# Mutating a minibinder against an archaeal exonuclease-like protein

An arginine on one of the target's helices stands out at this site, with a long, positive side chain that can offer a salt bridge, a hydrogen bond or a packing surface. The target is a predicted 3'-5' exonuclease PolB-like domain-containing protein from Candidatus Woesearchaeota, possibly just one domain of it. The binder is a helical protein of 70 residues. All structures and outcomes here are computed, and none is measured in the lab.

Target sequence: MYLILDIETAPLESLNSEGKPEDALSPITGRVIAIGMRWRDEERIIMDPNEKKMLSEFWSELRAFSNSYPNFRLVGFNVIDFDMYFLINRSLHHNVKILRLGRNSFLDLREHVTLFRPYRKGGSLIDYARLIGVEGKYEAIEGRQIPGLWKEGRIEDIRAYLSSDLRITQVLLEQCIGIGLIET

Starting binder: MTVLERFIAAIEDPEERESKANIYRRGRADGEDSMAILHGVYIWAIKYDSTSVLALANDAHDGLMEEAAQ

Here is the predicted structure of the unmutated complex.
């Protein structure tokens, strides 16, 4: 079983007018504003003004998923270096109990499509979506606009953007399996 | 000019250029080395699908590796 994970982040409200877009991308200066999970034809998106509550829900749901699918793989695009790193460190900040996953539970698609090239070399998710011909990237919004949309309370636009990226990531996974890049 | 300052200057989009300049300035103020600062740029470019910035960041990476080899 493959569980697709993707998150959205924004600068901490405590930064107010001093917060910059790049503050969204460190768990020191940012918070998680949306957690997206997709498996088979199911989708779960967690959004809550209370970050501690959403992290607690995420880990609780991940534990339940792990019990149902003991050999599942957590799949994402740069997910080890960004999404899981961010979630763990925000959980540390809030004293939220995590689920500790072994390295074999992760499947970072970016590592595979770049053939483990050193030092971050390779494309972004949109480059690979274009390479495989996936339509339906949520084109009304660019990712860098997410912090601004959060500040404006544009919750449904953020949800739609995250849902689109979850679906694209799943298609990329399926294509990687189909060509034999990733073993089932 | 440092490798990272040349990288920032090469970014055509003013909003992206200012954002990366902020990452650079904050990293320098925090005592981070150039590779650590570039890691923050990579996180941004990958997360936000900034293809042109990502390409320039790869050039900056190569420049930093050349400096380290001297």
């Amino acid at each position: 079983m493959y569980l697709i994970l993707d998150i959205e982040t924004a600068p901490l409200e405590s930064l107010n007018s001093e917060g910059k877009p790049e503050d969204a991308l460190s768990p020191i200066t940012g918070r998680v504003i949306a957690i997206g999970m997709r498996w088979r034809d199911e989708e779960r998106i967690i959004m809550d003004p209370n970050e501690k509550k959403m992290l607690s829900e995420f880990w609780s749901e991940l534990r339940a998923f792990s019990n149902s699918y003991p050999n599942f793989r957590l799949v994402g695009f740069n997910v080890i270096d960004f999404d899981m790193y961010f979630l763990i460190n925000r959980s540390l900040h809030h004293n939220v109990k995590i689920l500790r996953l072994g390295r074999n539970s992760f499947l970072d698609l970016r590592e595979h499509v770049t053939l483990f090239r050193p030092y971050r070399k390779g494309g972004s998710l949109i480059d690979y979506a274009r390479l495989i011909g996936v339509e339906g990237k949520y084109e009304a919004i660019e990712g860098r606009q997410i912090p601004g949309l959060w500040k404006e309370g544009r919750i449904e636009d953020i949800r739609a953007y995250l849902s689109s990226d979850l679906r694209i990531t799943q298609v990329l996974l399926e294509q990687c399996i189909g060509i034999g890049l990733i073993e089932t | 000019m440092t490798v990272l300052e040349r990288f920032i200057a090469a970014i055509e989009d003013p909003e992206e250029r200012e954002s990366k300049a902020n990452i650079y300035r904050r990293g320098r103020a925090d005592g981070e080395d150039s590779m650590a600062i570039l890691h923050g740029v990579y996180i941004w470019a990958i997360k936000y699908d900034s293809t042109s910035v990502l390409a320039l960041a790869n050039d900056a990476h190569d420049g930093l590796m050349e400096e380290a080899a001297q």

That arginine is the target's Arg144. Each design mutates the reference, meaning the best binder so far, and is compared with it.

## Y48F

What happens when the binder's Tyr48, in helix 3, loses its hydroxyl through Y48F?

Result: The mutation is predicted to be deleterious. Phe48 packs against the target's Leu25, Gly143 and Arg144, just as tyrosine does. Elsewhere, binder His39 loses its hydrogen bond to target Asp81, but the local contacts do not explain the decline.

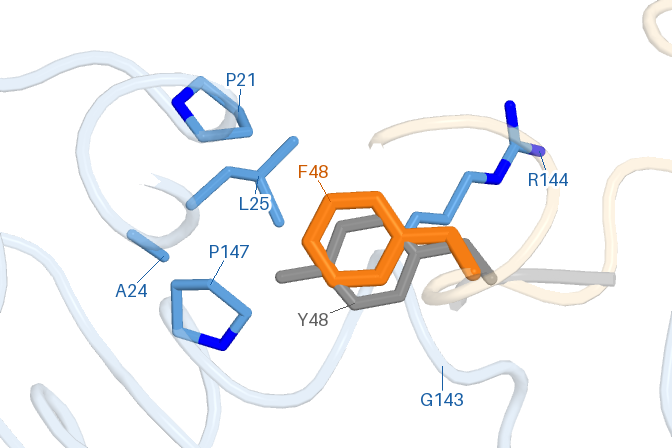
Y48F near target Leu25, Gly143 and Arg144, with the old side chain gray, the new one orange and target residues blue. In every panel, a dashed line is a polar contact in that particular model; a bond that most other predictions lack is treated as absent in the text.

## K47E and Y48N

How does helix 3 respond to K47E with Y48N?

Result: The design ranks far worse, and its position on the target cannot be modelled reliably. In the reference, binder Lys47 forms salt bridges with target Asp6 and Glu8, hydrogen-bonds to the Ile7 backbone and lies against Leu25 and Phe82. Glutamate would probably be repelled by those acids, while Asn48 gives up an aromatic packing surface. Either change could contribute.

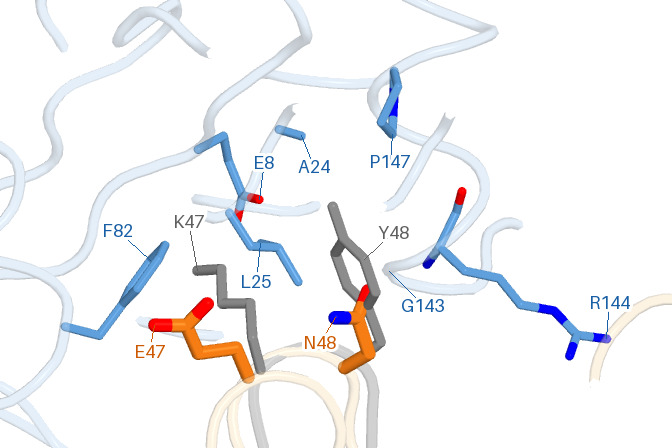
K47E and Y48N laid onto the earlier design's pose, near target Glu8, Leu25, Phe82 and Arg144.

## W44Y

What does W44Y, a smaller aromatic residue in helix 3, do?

Result: It is predicted to stabilize the complex, and the design becomes the reference. Binder Trp44 packs on target Glu22, Leu25 and Arg144, whereas Tyr44 trades Arg144 for Pro21. Binder Tyr48 now also touches Pro21 and hydrogen-bonds to its backbone, and binder Glu15 pairs with Arg144. The smaller ring may let its neighbors settle better, although binder Ser19 and Thr51 lose hydrogen bonds.

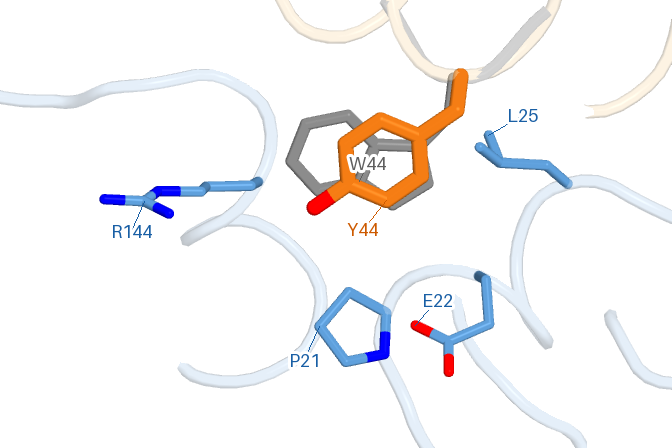
W44Y beside target Pro21, Glu22, Leu25 and Arg144.

## Y44R

How does a positive charge fare at the same position, with Y44R?

Result: The mutation is predicted to be strongly deleterious. Arg44 still touches target Glu22 and Leu25 and hydrogen-bonds to the Glu22 backbone. However, binder positions 44 and 48 both leave target Pro21, and binder Lys47 leaves Leu25. A flexible, charged chain seems to support this packing less well than a ring.

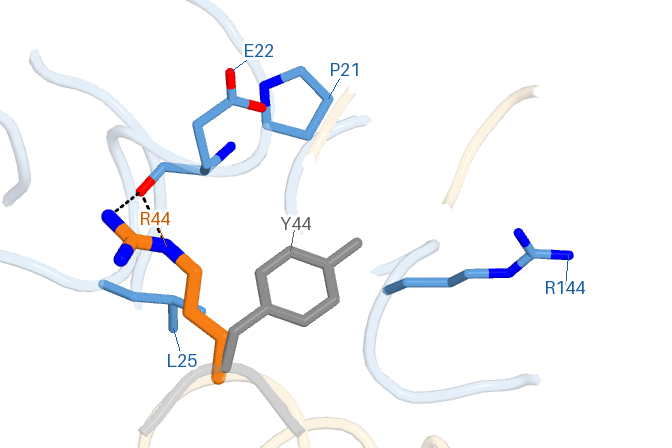
Y44R beside target Pro21, Glu22, Leu25 and Arg144.

## D13E, N22V, Y42H and I46T

What follows from combining D13E in a loop, N22V in helix 2, and Y42H and I46T in helix 3?

Result: The design ranks much worse. Binder Glu13 lacks the aspartate's salt bridge to target Arg144, and Val22 only packs on target Glu22, where asparagine makes a hydrogen bond. His42 retains contact with target Tyr119. Thr46 hydrogen-bonds to target Asn78 and still touches Arg110, but loses isoleucine's packing on Phe77. Lost polar and hydrophobic contacts may both matter, and no single mutation can be blamed.

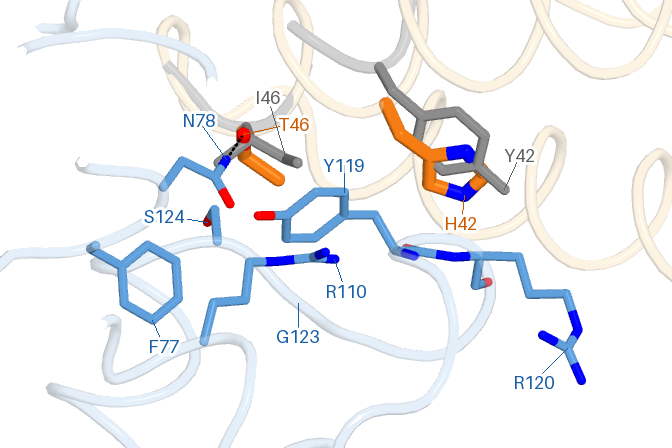
I46T and Y42H near target Phe77, Asn78, Arg110 and Tyr119.

## E16Y and L54S

What is the effect of E16Y in helix 2 with L54S in helix 4?

Result: The pair is predicted to destabilize the complex. Binder Tyr16 packs on and hydrogen-bonds to target Arg144, replacing a salt bridge. The short Ser54 loses leucine's contact with target Gly123 and Ser124, and binder Asp49 loses its hydrogen bond to the target's Leu125 backbone. The two mutations' effects cannot be separated.

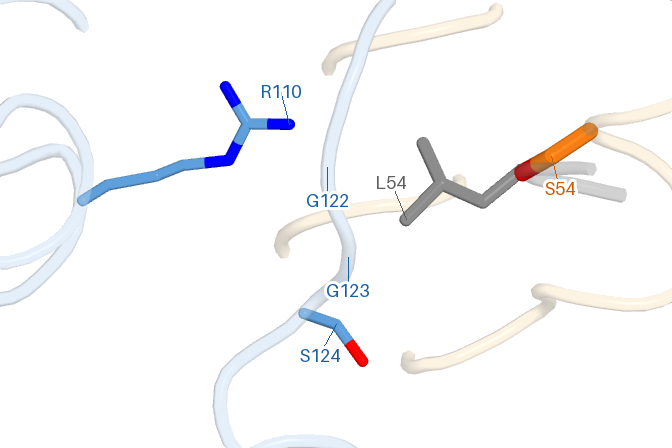
L54S near target Gly122, Gly123 and Ser124.

## T2N

Does T2N, at the binder's N-terminus, make a difference?

Result: It is predicted to be neutral, and the reference stays. Neither polar side chain has a lasting contact with the target, which probably explains the tolerance.

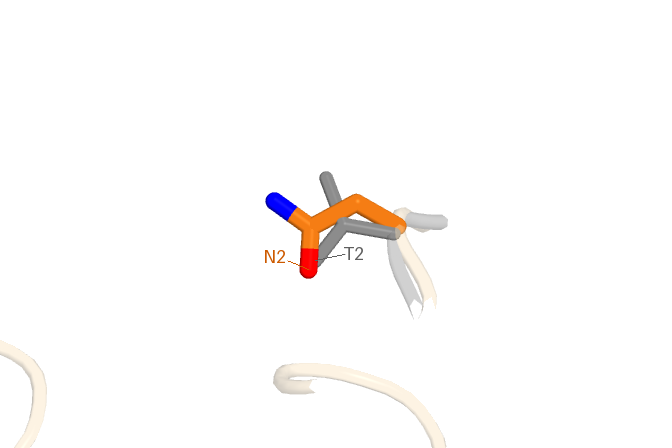
T2N, with no target residue close enough to be drawn.

## E15R and K20M

How do E15R and K20M, both in helix 2, affect the design?

Result: It ranks better and becomes the reference. Binder Glu15's salt bridge to target Arg144 gives way to a hydrogen bond from the Arg15 backbone, and binder Glu16 loses its salt bridge too. Binder Ser19 and Tyr44 gain hydrogen bonds to Arg144, and Ser19 regains target Glu22, though Tyr44 leaves Pro21 and Glu22. Binder position 20 has no stable contact before or after. The rearranged hydrogen bonding may account for the gain, but neither mutation is tested alone.

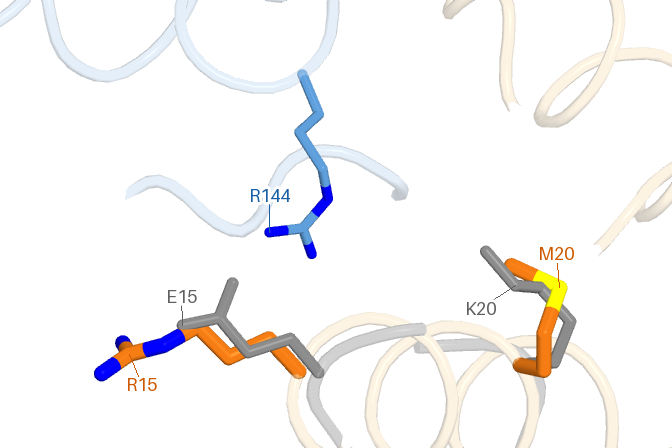
E15R and K20M, shown with target Arg144.

## L54F

What happens when L54F puts a ring into helix 4?

Result: The design ranks worse. Binder Leu54 rests on target Gly123 and Ser124, while Phe54 lies on Arg120, Gly122 and Gly123. Further along the helix, binder His61 shifts from target Lys121 to Arg120, and binder Asp62 loses its salt bridge to Lys121. The ring may disturb the fit along this loop without enough compensation.

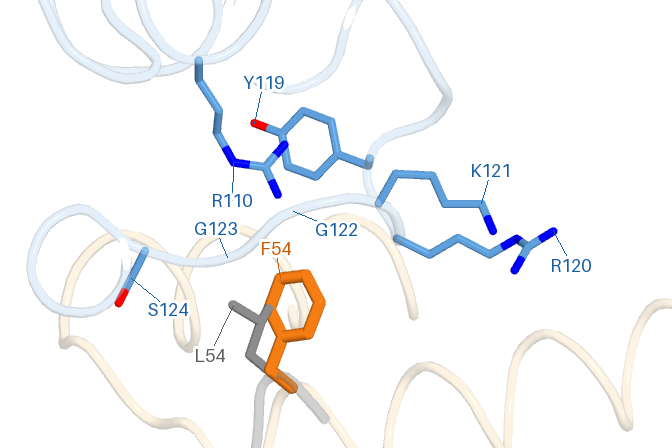
L54F against the target loop from Tyr119 to Ser124.

## R26N and I43A

What comes of shortening binder side chains with R26N in helix 2 and I43A in helix 3?

Result: Together they are predicted to be deleterious. Asn26 lacks arginine's salt bridge to target Asp23. Ala43 loses isoleucine's packing on target Asp81 and Phe82 and only grazes Tyr119. Binder Ile46 also leaves target Phe77, and binder Lys47 loses its salt bridge to Asp6. This suggests a looser helix 3, though either mutation could be responsible.

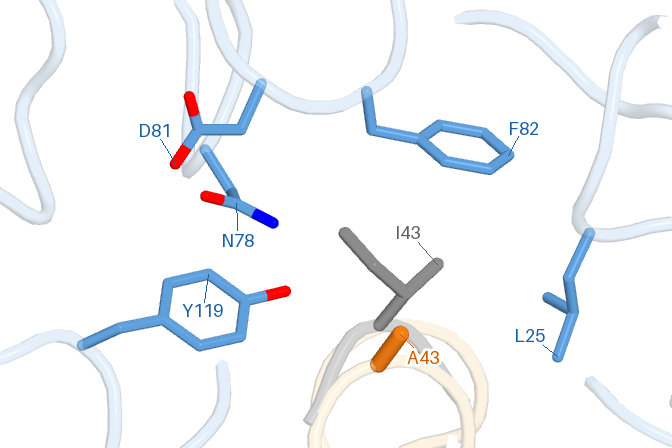
I43A near target Asp81, Phe82 and Tyr119.

## D30E

Does lengthening an acid in helix 2 with D30E matter?

Result: The design ranks about the same and is not kept. The charge is conserved, and neither side chain holds a contact with the target. Binder Ser19 loses its hydrogen bond to target Arg144 at no apparent cost.

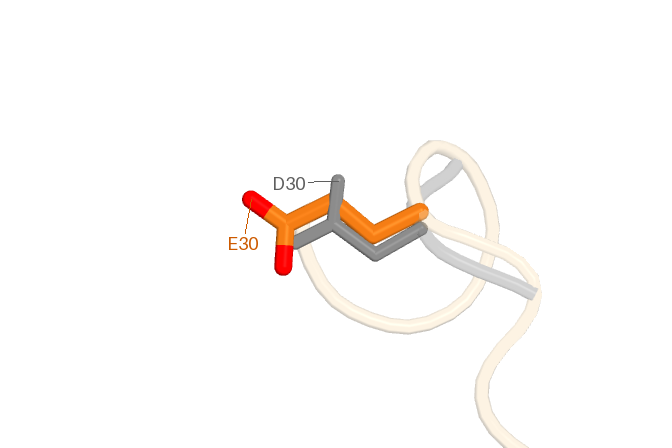
D30E, with no target residue near enough to show.

## I11V

What does I11V do in the loop before helix 2?

Result: The mutation is predicted to be neutral, leaving the reference in place. Neither hydrophobic residue engages the target consistently. Binder Leu54 and His61 lose some packing on target Ser124 and Lys121, respectively, without shifting the outcome.

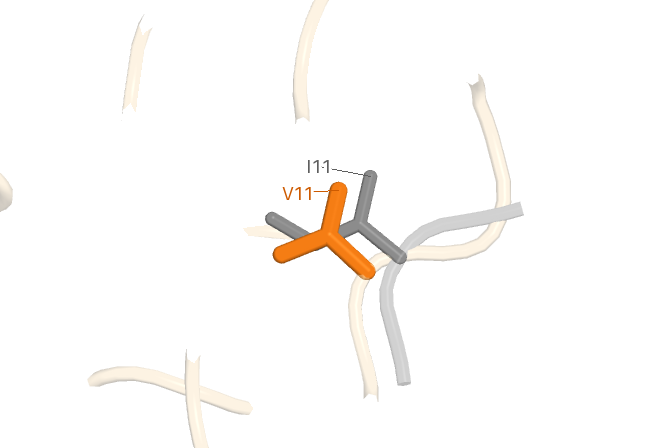
I11V, with no target residue within drawing distance.

## R15D and L54T

How does R15D in helix 2 fare alongside L54T in helix 4?

Result: The ranking is essentially unchanged, so the reference stays. Binder Asp15 only brushes target Arg144. Binder Ser19 and Tyr44 lose their hydrogen bonds to it, but binder Asp13 gains a salt bridge there. Thr54 gives up leucine's packing and just skims target Gly122. Arg144 appears to accept different sets of partners, though opposing effects of the mutations could be cancelling.

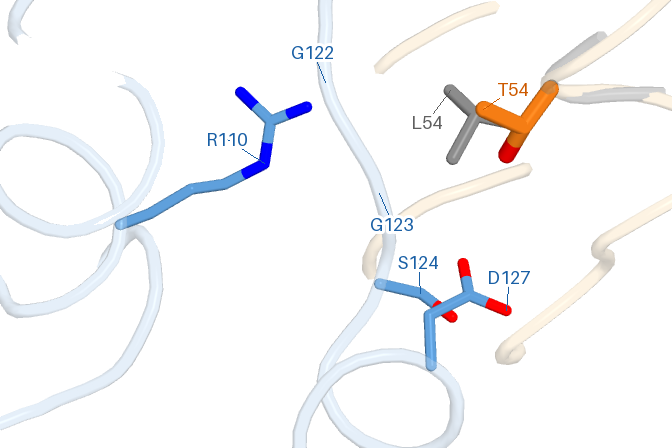
L54T near target Gly122, Gly123 and Ser124.

## L54Y

What about a hydroxyl-bearing ring in helix 4, with L54Y?

Result: It is predicted to be neutral and is not carried forward. As with phenylalanine, binder His61 and Asp62 lose target Lys121. Tyr54, however, hydrogen-bonds to the backbone of target Tyr119 and Gly123 while packing on Gly122 and Gly123. Glycines leave the backbone accessible, and these bonds may offset the cost of the ring.

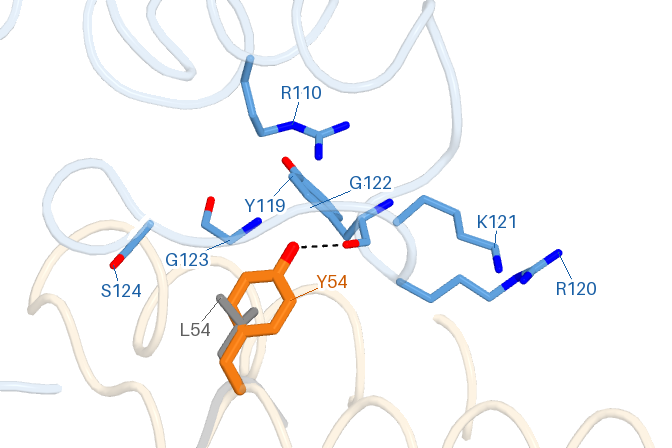
L54Y against the target loop from Tyr119 to Ser124.

## E16V and S19T

How does helix 2 respond to E16V with S19T?

Result: The pair is predicted to destabilize the complex. Binder Val16 loses glutamate's packing on target Arg144. Thr19 merely rests on target Glu22, whereas serine hydrogen-bonds to both Glu22 and Arg144. Binder Tyr44 also loses its bond to Arg144. The thinner polar network is a plausible cause, and these branched side chains also suit helices less well.

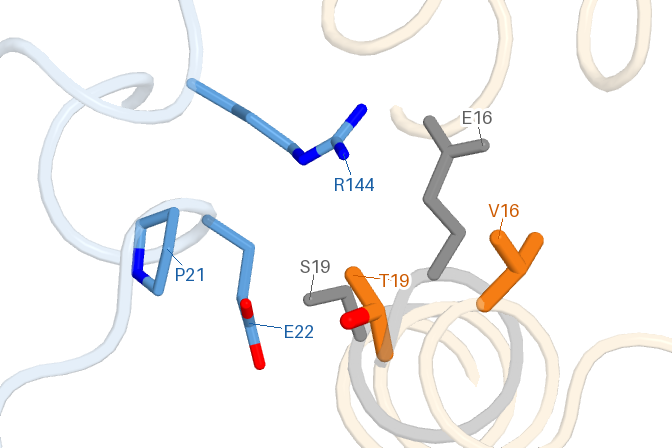
S19T and E16V near target Pro21, Glu22 and Arg144.

## Y44T

What happens with a small polar residue in helix 3, through Y44T?

Result: The design ranks worse. Binder Thr44 still packs on target Leu25 but lacks tyrosine's hydrogen bond to Arg144, and binder His39 loses its bond to target Asp81. Taken with tryptophan and arginine, this suggests that position 44 is best filled by a medium-sized ring.

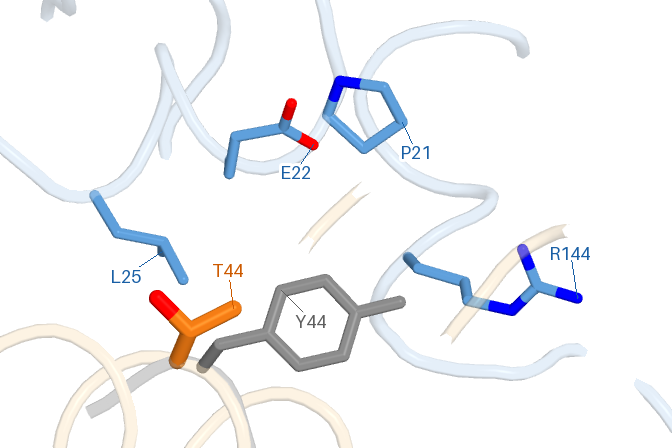
Y44T beside target Pro21, Glu22, Leu25 and Arg144.

## D49E, A55R, N58D and M65E

What is the effect of D49E, in the loop after helix 3, with A55R, N58D and M65E in helix 4?

Result: The combination is predicted to be beneficial and becomes the reference. Binder Glu49 keeps aspartate's salt bridge to target Lys137 and its hydrogen bond to the Ile126 backbone. It loses hydrogen bonds to Ser124 and Leu125 but no longer sits close to the target's negative Asp165.

Binder Asp58 packs on target Lys121, which asparagine only grazes, and binder Thr51 regains a hydrogen bond to target Asp127. Binder positions 55 and 65 have no persistent contact before or after. Reduced repulsion and an acid beside Lys121 may help, but no mutation can be credited individually.

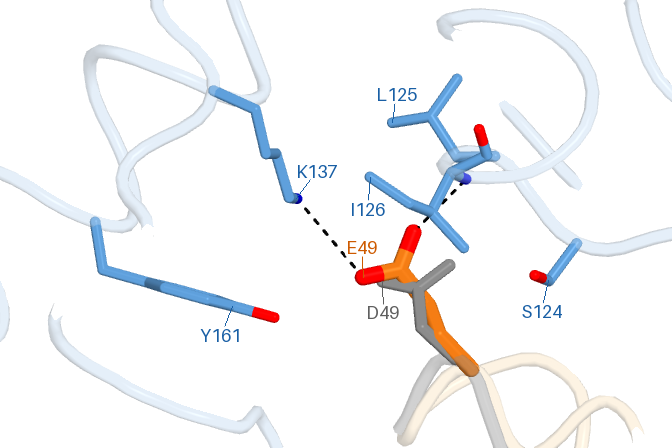
D49E near target Ser124, Leu125, Ile126 and Lys137.

## The final design

The best design overall carries E15R, K20M, W44Y, D49E, A55R, N58D and M65E. It ranks far better than the start, and its interface is predicted with confidence.

Final binder: MTVLERFIAAIEDPRERESMANIYRRGRADGEDSMAILHGVYIYAIKYESTSVLRLADDAHDGLEEEAAQ

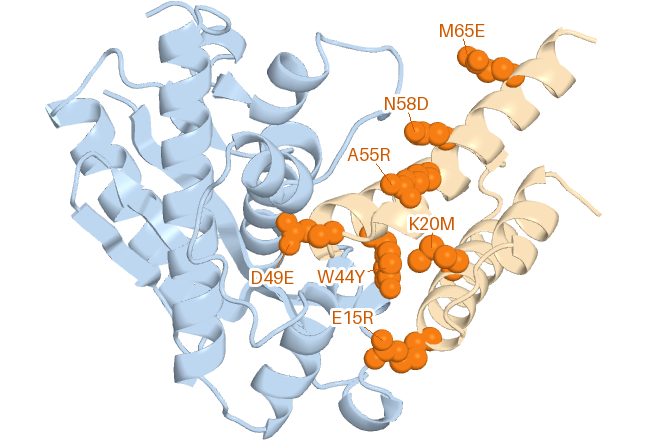
The final complex, with the target pale blue, the binder pale orange and side chains that differ from the start as orange spheres.

## What this target wants

The predictions favor an interface built around binder helix 3. Lys47 supplies a positive charge for target Asp6 and Glu8. Tyrosines at binder positions 44 and 48 pack on target Leu25 and reach Arg144, while hydrophobic Ile43 and Ile46 cover target Phe82 and Phe77.

Around this core, the favored binder has a small polar Ser19 for target Glu22 and a positive Arg26 for target Asp23. Its acids at 49 and 62 pair with target Lys137 and Lys121. Leucine or tyrosine suits binder position 54, against the target's glycine-rich loop. Target Arg144 accepts varied partners, even with the like-charged binder Arg15 nearby.

The predictions disfavor phenylalanine at binder positions 48 and 54, and arginine or threonine at 44. They also caution against reversing the charge at 47, shrinking 43 or 46, and replacing Glu16 or Ser19, although that evidence comes only from combined mutations.